Nanobody substitutions against a DUF1330 protein

The target is a DUF1330 domain-containing protein from Flavobacteriaceae.

Target sequence: MGEQHYVNMNTEQVSDFANNQSKDSVVMLNMVKYKAVVPETGMTGKESYKEYMRQATPFFLKANAEIVFYGSPKHMLIGPEEDILWDDVLIVKYNSVTDFMSMIMDKGYPSNLRAQALLDSRLIHCTPNQKK

Starting nanobody, numbered sequentially rather than by an antibody scheme: EVQLVESGGRLVRTGGSLRLSCAASGSTSIIIVVGWFRQAPGKEREVVALIAIRTGGTWHADFVKGRFTISRDNAKNTVYLQMNSLKPEDTAVYYCAAKSSNYGASYWGQGTQVTVSS

Every structure and binding outcome here is a computed prediction, not a measurement.

1. Where does the binder variant Leu50→Thr with Lys99→Met stand against the starting design? Behind it in predicted binding. Originally, CDR2 Leu50 rests against target Met101 and Met105, while CDR3 Lys99 hydrogen-bonds to target Ser111 and the Ile104 backbone. The variant cannot be placed reliably, so loss of these contacts is only a plausible cause.

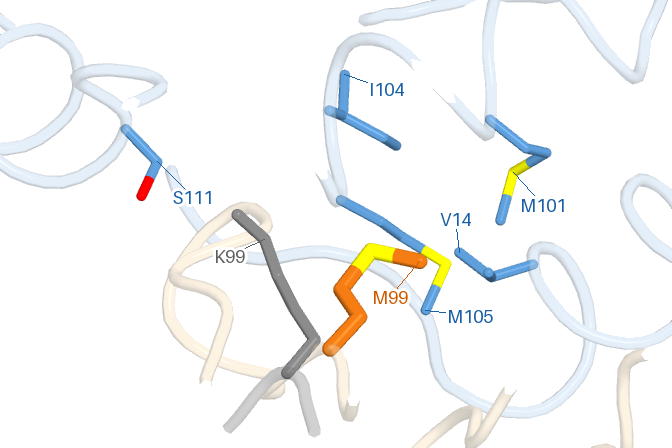
Lys99→Met near target Ile104, Met105 and Ser111, with the old side chain gray, the new one orange and target residues blue. Only one of the repeated predictions is pictured each time, with dashes for its possible hydrogen bonds; the text counts only contacts that most of the models share.

2. Is binding impaired by Ile32→Thr with Ala52→Asp? Yes, severely, in the prediction. CDR1 Ile32 and CDR2 Ala52 originally meet target Thr11 and Ser15, respectively. No dependable pose emerges, but added polarity and charge may suit this helix face poorly.

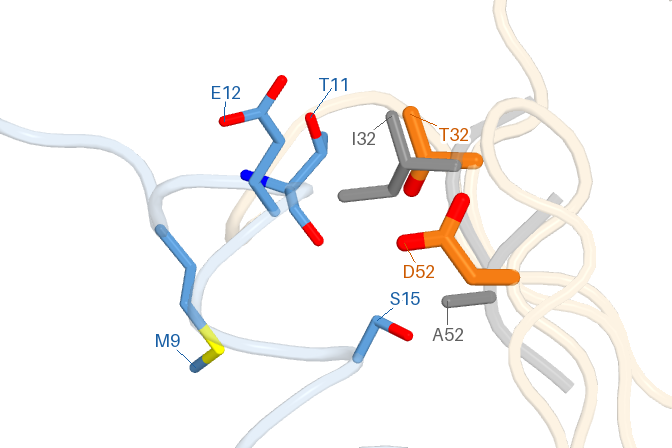
Ala52→Asp and Ile32→Thr near target Thr11, Glu12 and Ser15.

3. Would Thr55→Tyr with Trp59→His be worth keeping? Not especially; predicted binding barely changes. In CDR2, Tyr55 only grazes target Ser15, where threonine sat snugly. His59 replaces tryptophan's packing against target Thr98 with hydrogen bonds to Thr98 and the Ala18 backbone, perhaps an even trade.

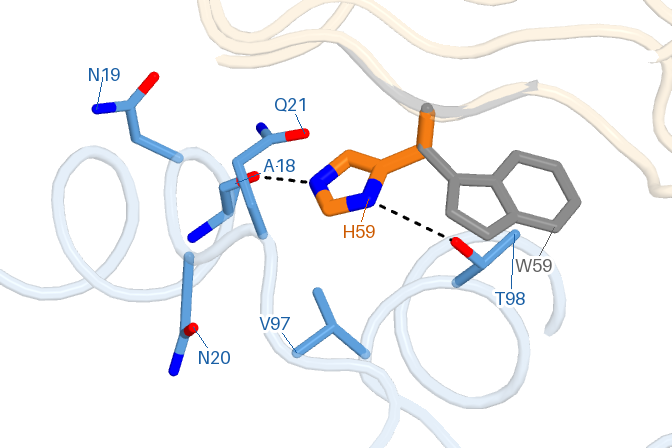
Trp59→His near target Ala18, Val97 and Thr98, with the old binder laid onto the new pose.

4. Do Leu50→Asp, Arg54→Phe and Thr58→Ile make the association less stable? Yes, it is predicted to be much less stable. Of these CDR2 residues, Arg54 only skims target Thr11, and Thr58 bonds to target Asn19 through its backbone. The new geometry is uncertain, but replacing Leu50 with a charge beside target Met101 and Met105 seems costly.

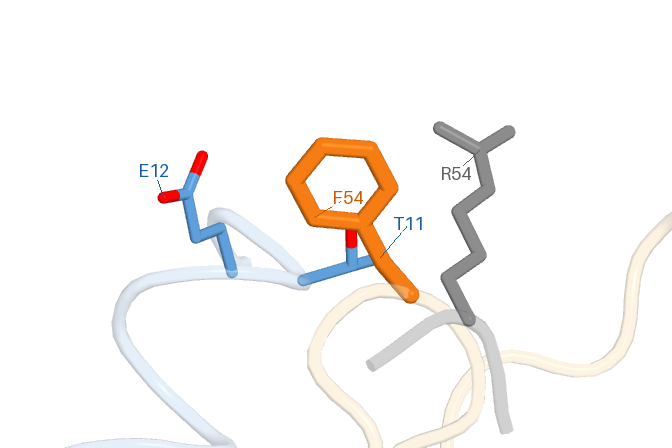
Arg54→Phe near target Thr11 and Glu12, with the variant laid onto the earlier pose.

5. How does Val33→Leu with Ala52→Asp and Arg54→Gln compare with the running best? It falls behind in predicted binding. CDR1 Val33 originally touches target Met105, and binder Ala52 meets target Ser15. Aspartate again accompanies a decline, though without a trustworthy pose the cause stays open.

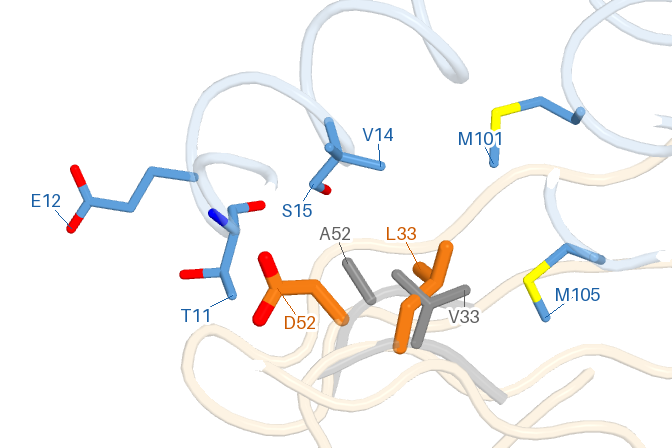
Val33→Leu and Ala52→Asp near target Ser15, Met101 and Met105.

6. Does binding suffer with Arg54→Gly and Gly104→Glu? Yes, it is predicted to weaken. Binder Arg54 hardly reaches target Thr11, and CDR3 Gly104 only brushes target Asn8 and Ser111. These slight contacts do not explain the decline, and the variant's placement is unresolved.

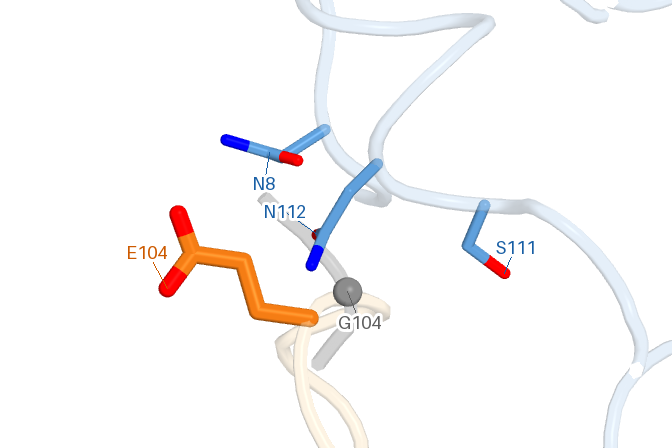
Gly104→Glu near target Asn8, Ser111 and Asn112.

7. Would Gly57→Leu, Thr58→Tyr and Trp59→Thr be worth adopting? Not particularly; modelled binding stays about level. In CDR2, Leu57 gains packing and a backbone hydrogen bond with target Asn19, and the Tyr58 backbone adds a bond to target Gln21. These may offset Thr59's looser contact with target Thr98.

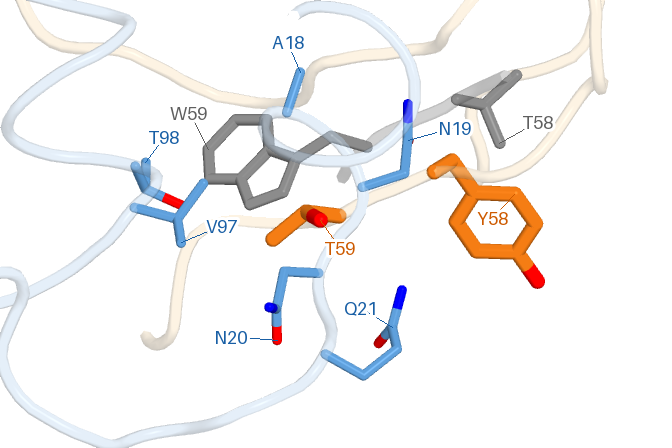
Trp59→Thr and Thr58→Tyr near target Asn19, Gln21 and Thr98.

8. Do Ala52→Thr and Thr58→Ala destabilize the association? No, it is predicted to become more stable, and this variant becomes the running best. Binder Thr52 stays against target Ser15 and adds a hydrogen bond, while Ala58 retains the backbone bond to target Asn19. The new hydroxyl plausibly helps, although neither substitution is tested alone.

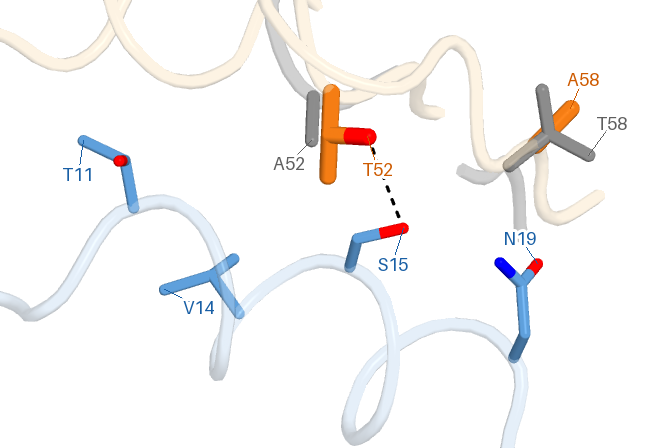
Ala52→Thr and Thr58→Ala near target Ser15 and Asn19.

9. Where does Gly57→Ser with Ala58→Thr stand relative to the running best? Far behind in predicted binding, with no reliable pose. Binder Gly57 lightly touches target Ser15 and Asn19, and the Ala58 backbone bonds to that asparagine. Since the starting binder accommodates Thr58, losing glycine's flexibility is one possible cause.

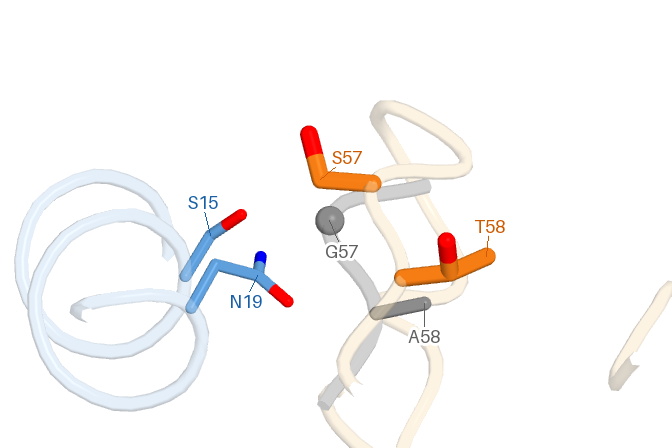
Gly57→Ser and Ala58→Thr near target Ser15 and Asn19.

10. Is binding impaired by Gly57→Ala, Tyr103→Phe and Ser106→Asp? Yes, according to the prediction. Binder Ala57 gains contact with target Asn19, but CDR3 Phe103 shifts its backbone bond from target Asn8 to Ser111. The binder's new Asp106 also lies near the target's own Asp106, where like charges may repel.

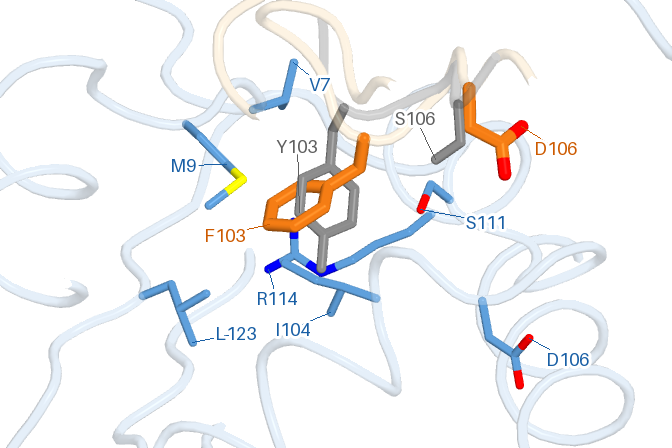
Tyr103→Phe and Ser106→Asp near target Met9, Asp106, Ser111 and Arg114.

11. Would Ile30→Thr, Thr55→Ser and Lys99→Leu be worth keeping? Yes, predicted binding improves greatly, and all three enter the running best. Binder Leu99 exchanges lysine's hydrogen bonds for packing against target Met9, Ile104 and Met105, suggesting that this patch suits a branched hydrocarbon. Binder Ser55 bonds to target Asn19, where threonine bonded to Ser15. CDR1 position 30 makes no lasting contact either way. The credit cannot be divided among them.

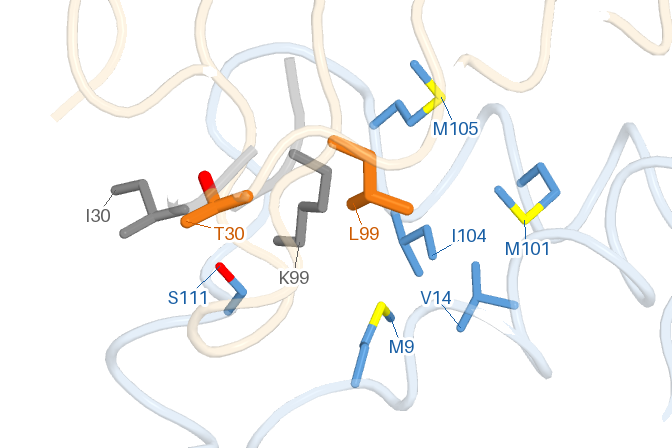
Lys99→Leu and Ile30→Thr, with target Met9, Ile104 and Met105.

12. Do Leu50→Ile, Thr52→Val and Ser101→Gly make the association less stable? Yes, its predicted stability drops. Binder Val52 keeps threonine's packing but lacks its hydrogen bond to target Asn19. Binder Ile50 meets target Ser102 instead of Met105, and CDR3 Gly101 loses the backbone pairing with target Met9. Any of these could contribute.

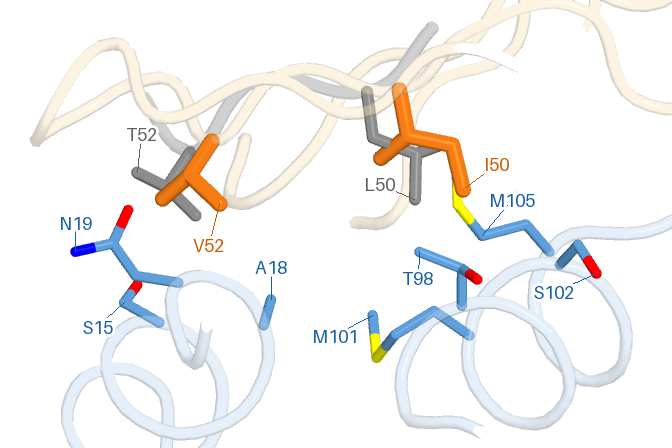
Thr52→Val and Leu50→Ile near target Asn19, Ser102 and Met105.

13. How does Thr52→Ile with Gly57→Ser and Tyr103→Phe compare with the running best? It trails far behind in modelled binding. Binder Ile52 loses contact with target Asn19, and Phe103 again moves its backbone bond from target Asn8 to Ser111. Both original hydroxyls may help position their loops.

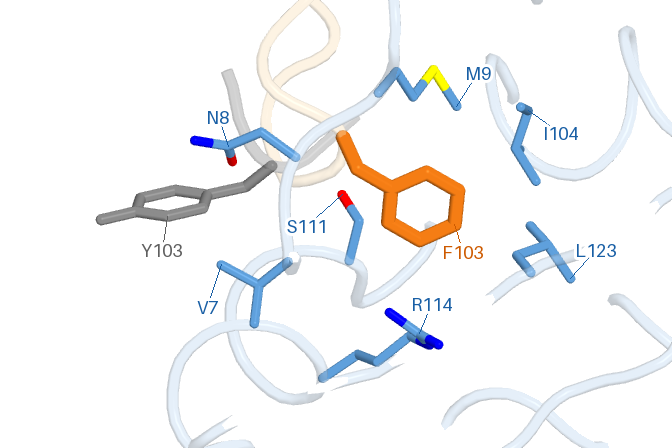
Tyr103→Phe near target Asn8, Met9, Ser111 and Arg114.

14. Is binding impaired by Thr52→Tyr with Ser55→Ala? Yes, the predicted loss is large. Binder Tyr52 bonds to the backbone of target Ala18, and Ala55 touches target Ser15, but both positions give up their hydrogen bonds to target Asn19. That amide appears to favor small polar partners.

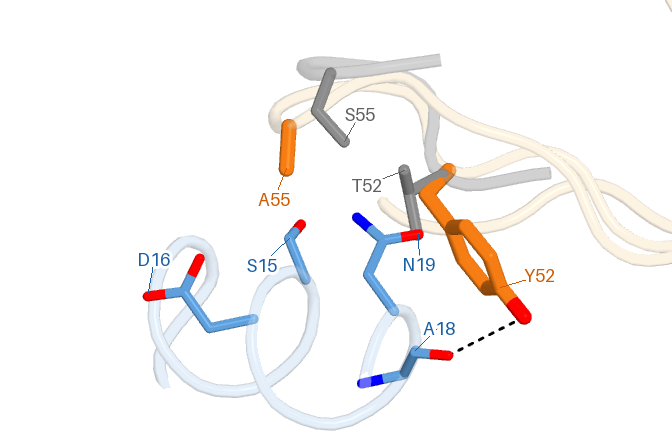
Thr52→Tyr and Ser55→Ala near target Ser15, Ala18 and Asn19.

15. Would Thr52→Arg with Gly57→Leu be worth adopting? No, predicted binding declines sharply. Binder Arg52 bonds to the target's Ala18 backbone instead of Asn19, and Leu57 reaches target Gln21. Binder Ile32 and Leu99 lose target Thr11 and Met9, respectively, suggesting that the added bulk unsettles the wider interface.

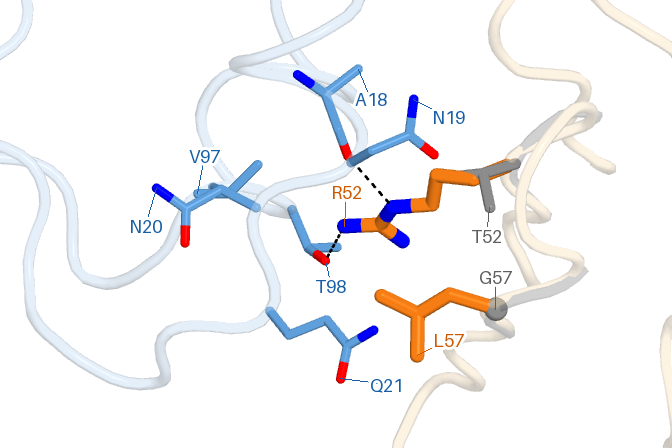
Thr52→Arg and Gly57→Leu near target Ala18, Asn19 and Gln21, with the old binder laid onto the new pose.

16. Do Trp59→His and Gly104→Glu destabilize the association? No, computed stability is about the same. Binder His59 trades target Thr98 for bonds to the Ala18 and Asn20 backbones. Binder Glu104 touches target Asn8 but drops glycine's backbone bond to target Ser111. Gains and losses seem to cancel.

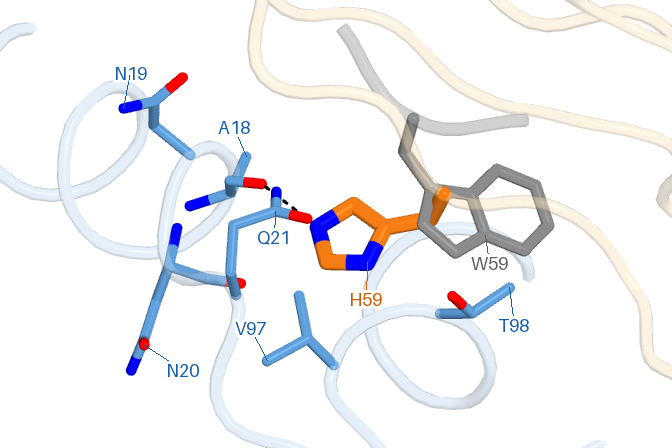
Trp59→His near target Ala18, Asn20, Gln21 and Thr98.

17. Where does Val34→Met with Ala105→Gln stand against the running best? Level with it in predicted binding. CDR1 position 34 only skims target Met105 with either side chain. CDR3 Gln105 turns a glancing contact with target Ser111 into a hydrogen bond, with no evident net benefit.

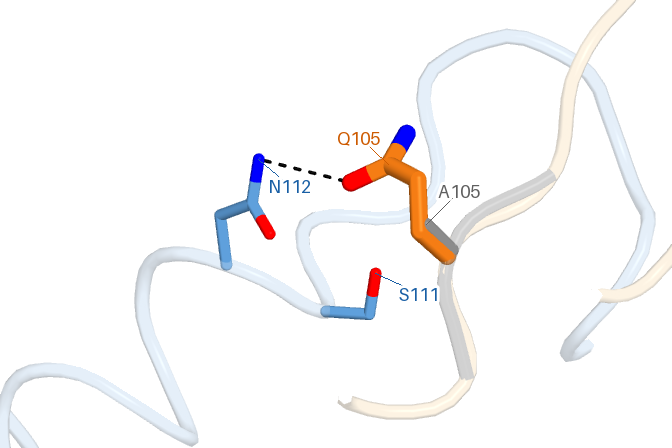
Ala105→Gln near target Ser111 and Asn112.

18. Does binding suffer with Thr52→Ala and Leu99→Asn? Yes, it is predicted to weaken greatly. No credible pose results, but alanine removes the binder's hydroxyl beside target Asn19, and asparagine presumably suits target Met9, Ile104 and Met105 less well than leucine does.

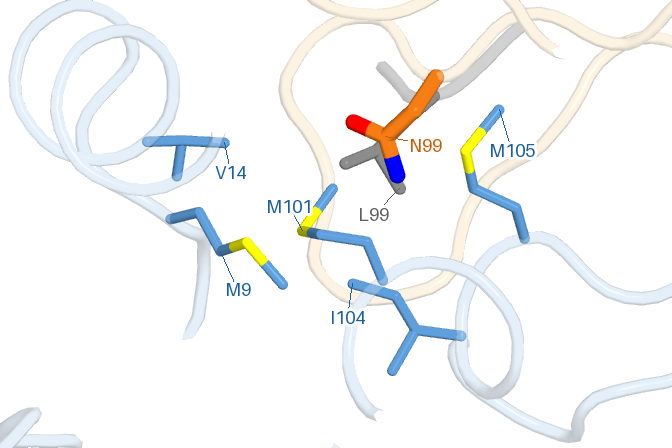
Leu99→Asn near target Met9, Ile104 and Met105.

The best design overall is variant 11, which carries Ile30→Thr, Ala52→Thr, Thr55→Ser, Thr58→Ala and Lys99→Leu and is predicted to bind far better than the start.

Final sequence: EVQLVESGGRLVRTGGSLRLSCAASGSTSTIIVVGWFRQAPGKEREVVALITIRSGGAWHADFVKGRFTISRDNAKNTVYLQMNSLKPEDTAVYYCAALSSNYGASYWGQGTQVTVSS

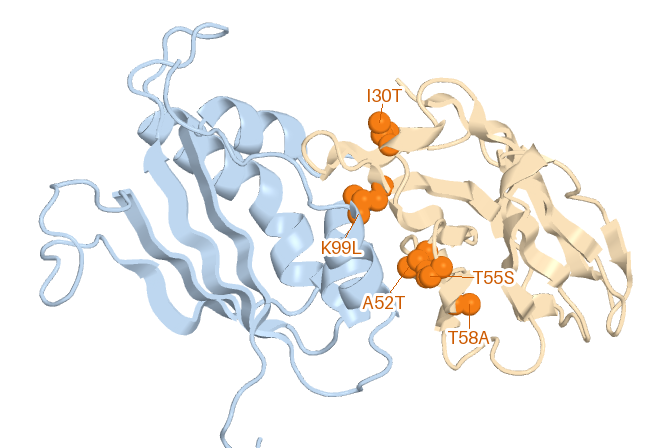
The final complex, with the target pale blue, the binder pale orange and side chains that differ from the start as orange spheres.

The predictions favor a binder that covers the target's Met9, Met101, Ile104 and Met105 with nonpolar side chains, here Val33, Phe37, Leu50 and Leu99. Hydrophobicity alone may not suffice, since variants containing Met99 or Ile50 fall behind. Beside target Asn19, they favor small hydroxyl-bearing residues, the binder's Thr52 and Ser55. Binder Ile32 lies along target Thr11, Val14 and Ser15, while Ser101 and Tyr103 hold the target's loop from Val7 to Met9. Binder Arg45 and Arg54 add salt bridges to target Asp106 and Glu12, respectively.

Binder position 59 appears tolerant of change. The predictions disfavor variants with bulky, charged or purely nonpolar replacements for binder Thr52, polar residues at 50, serine at 57, asparagine at 99 or phenylalanine at 103. Because every variant combines substitutions, each of these single-position preferences remains an inference.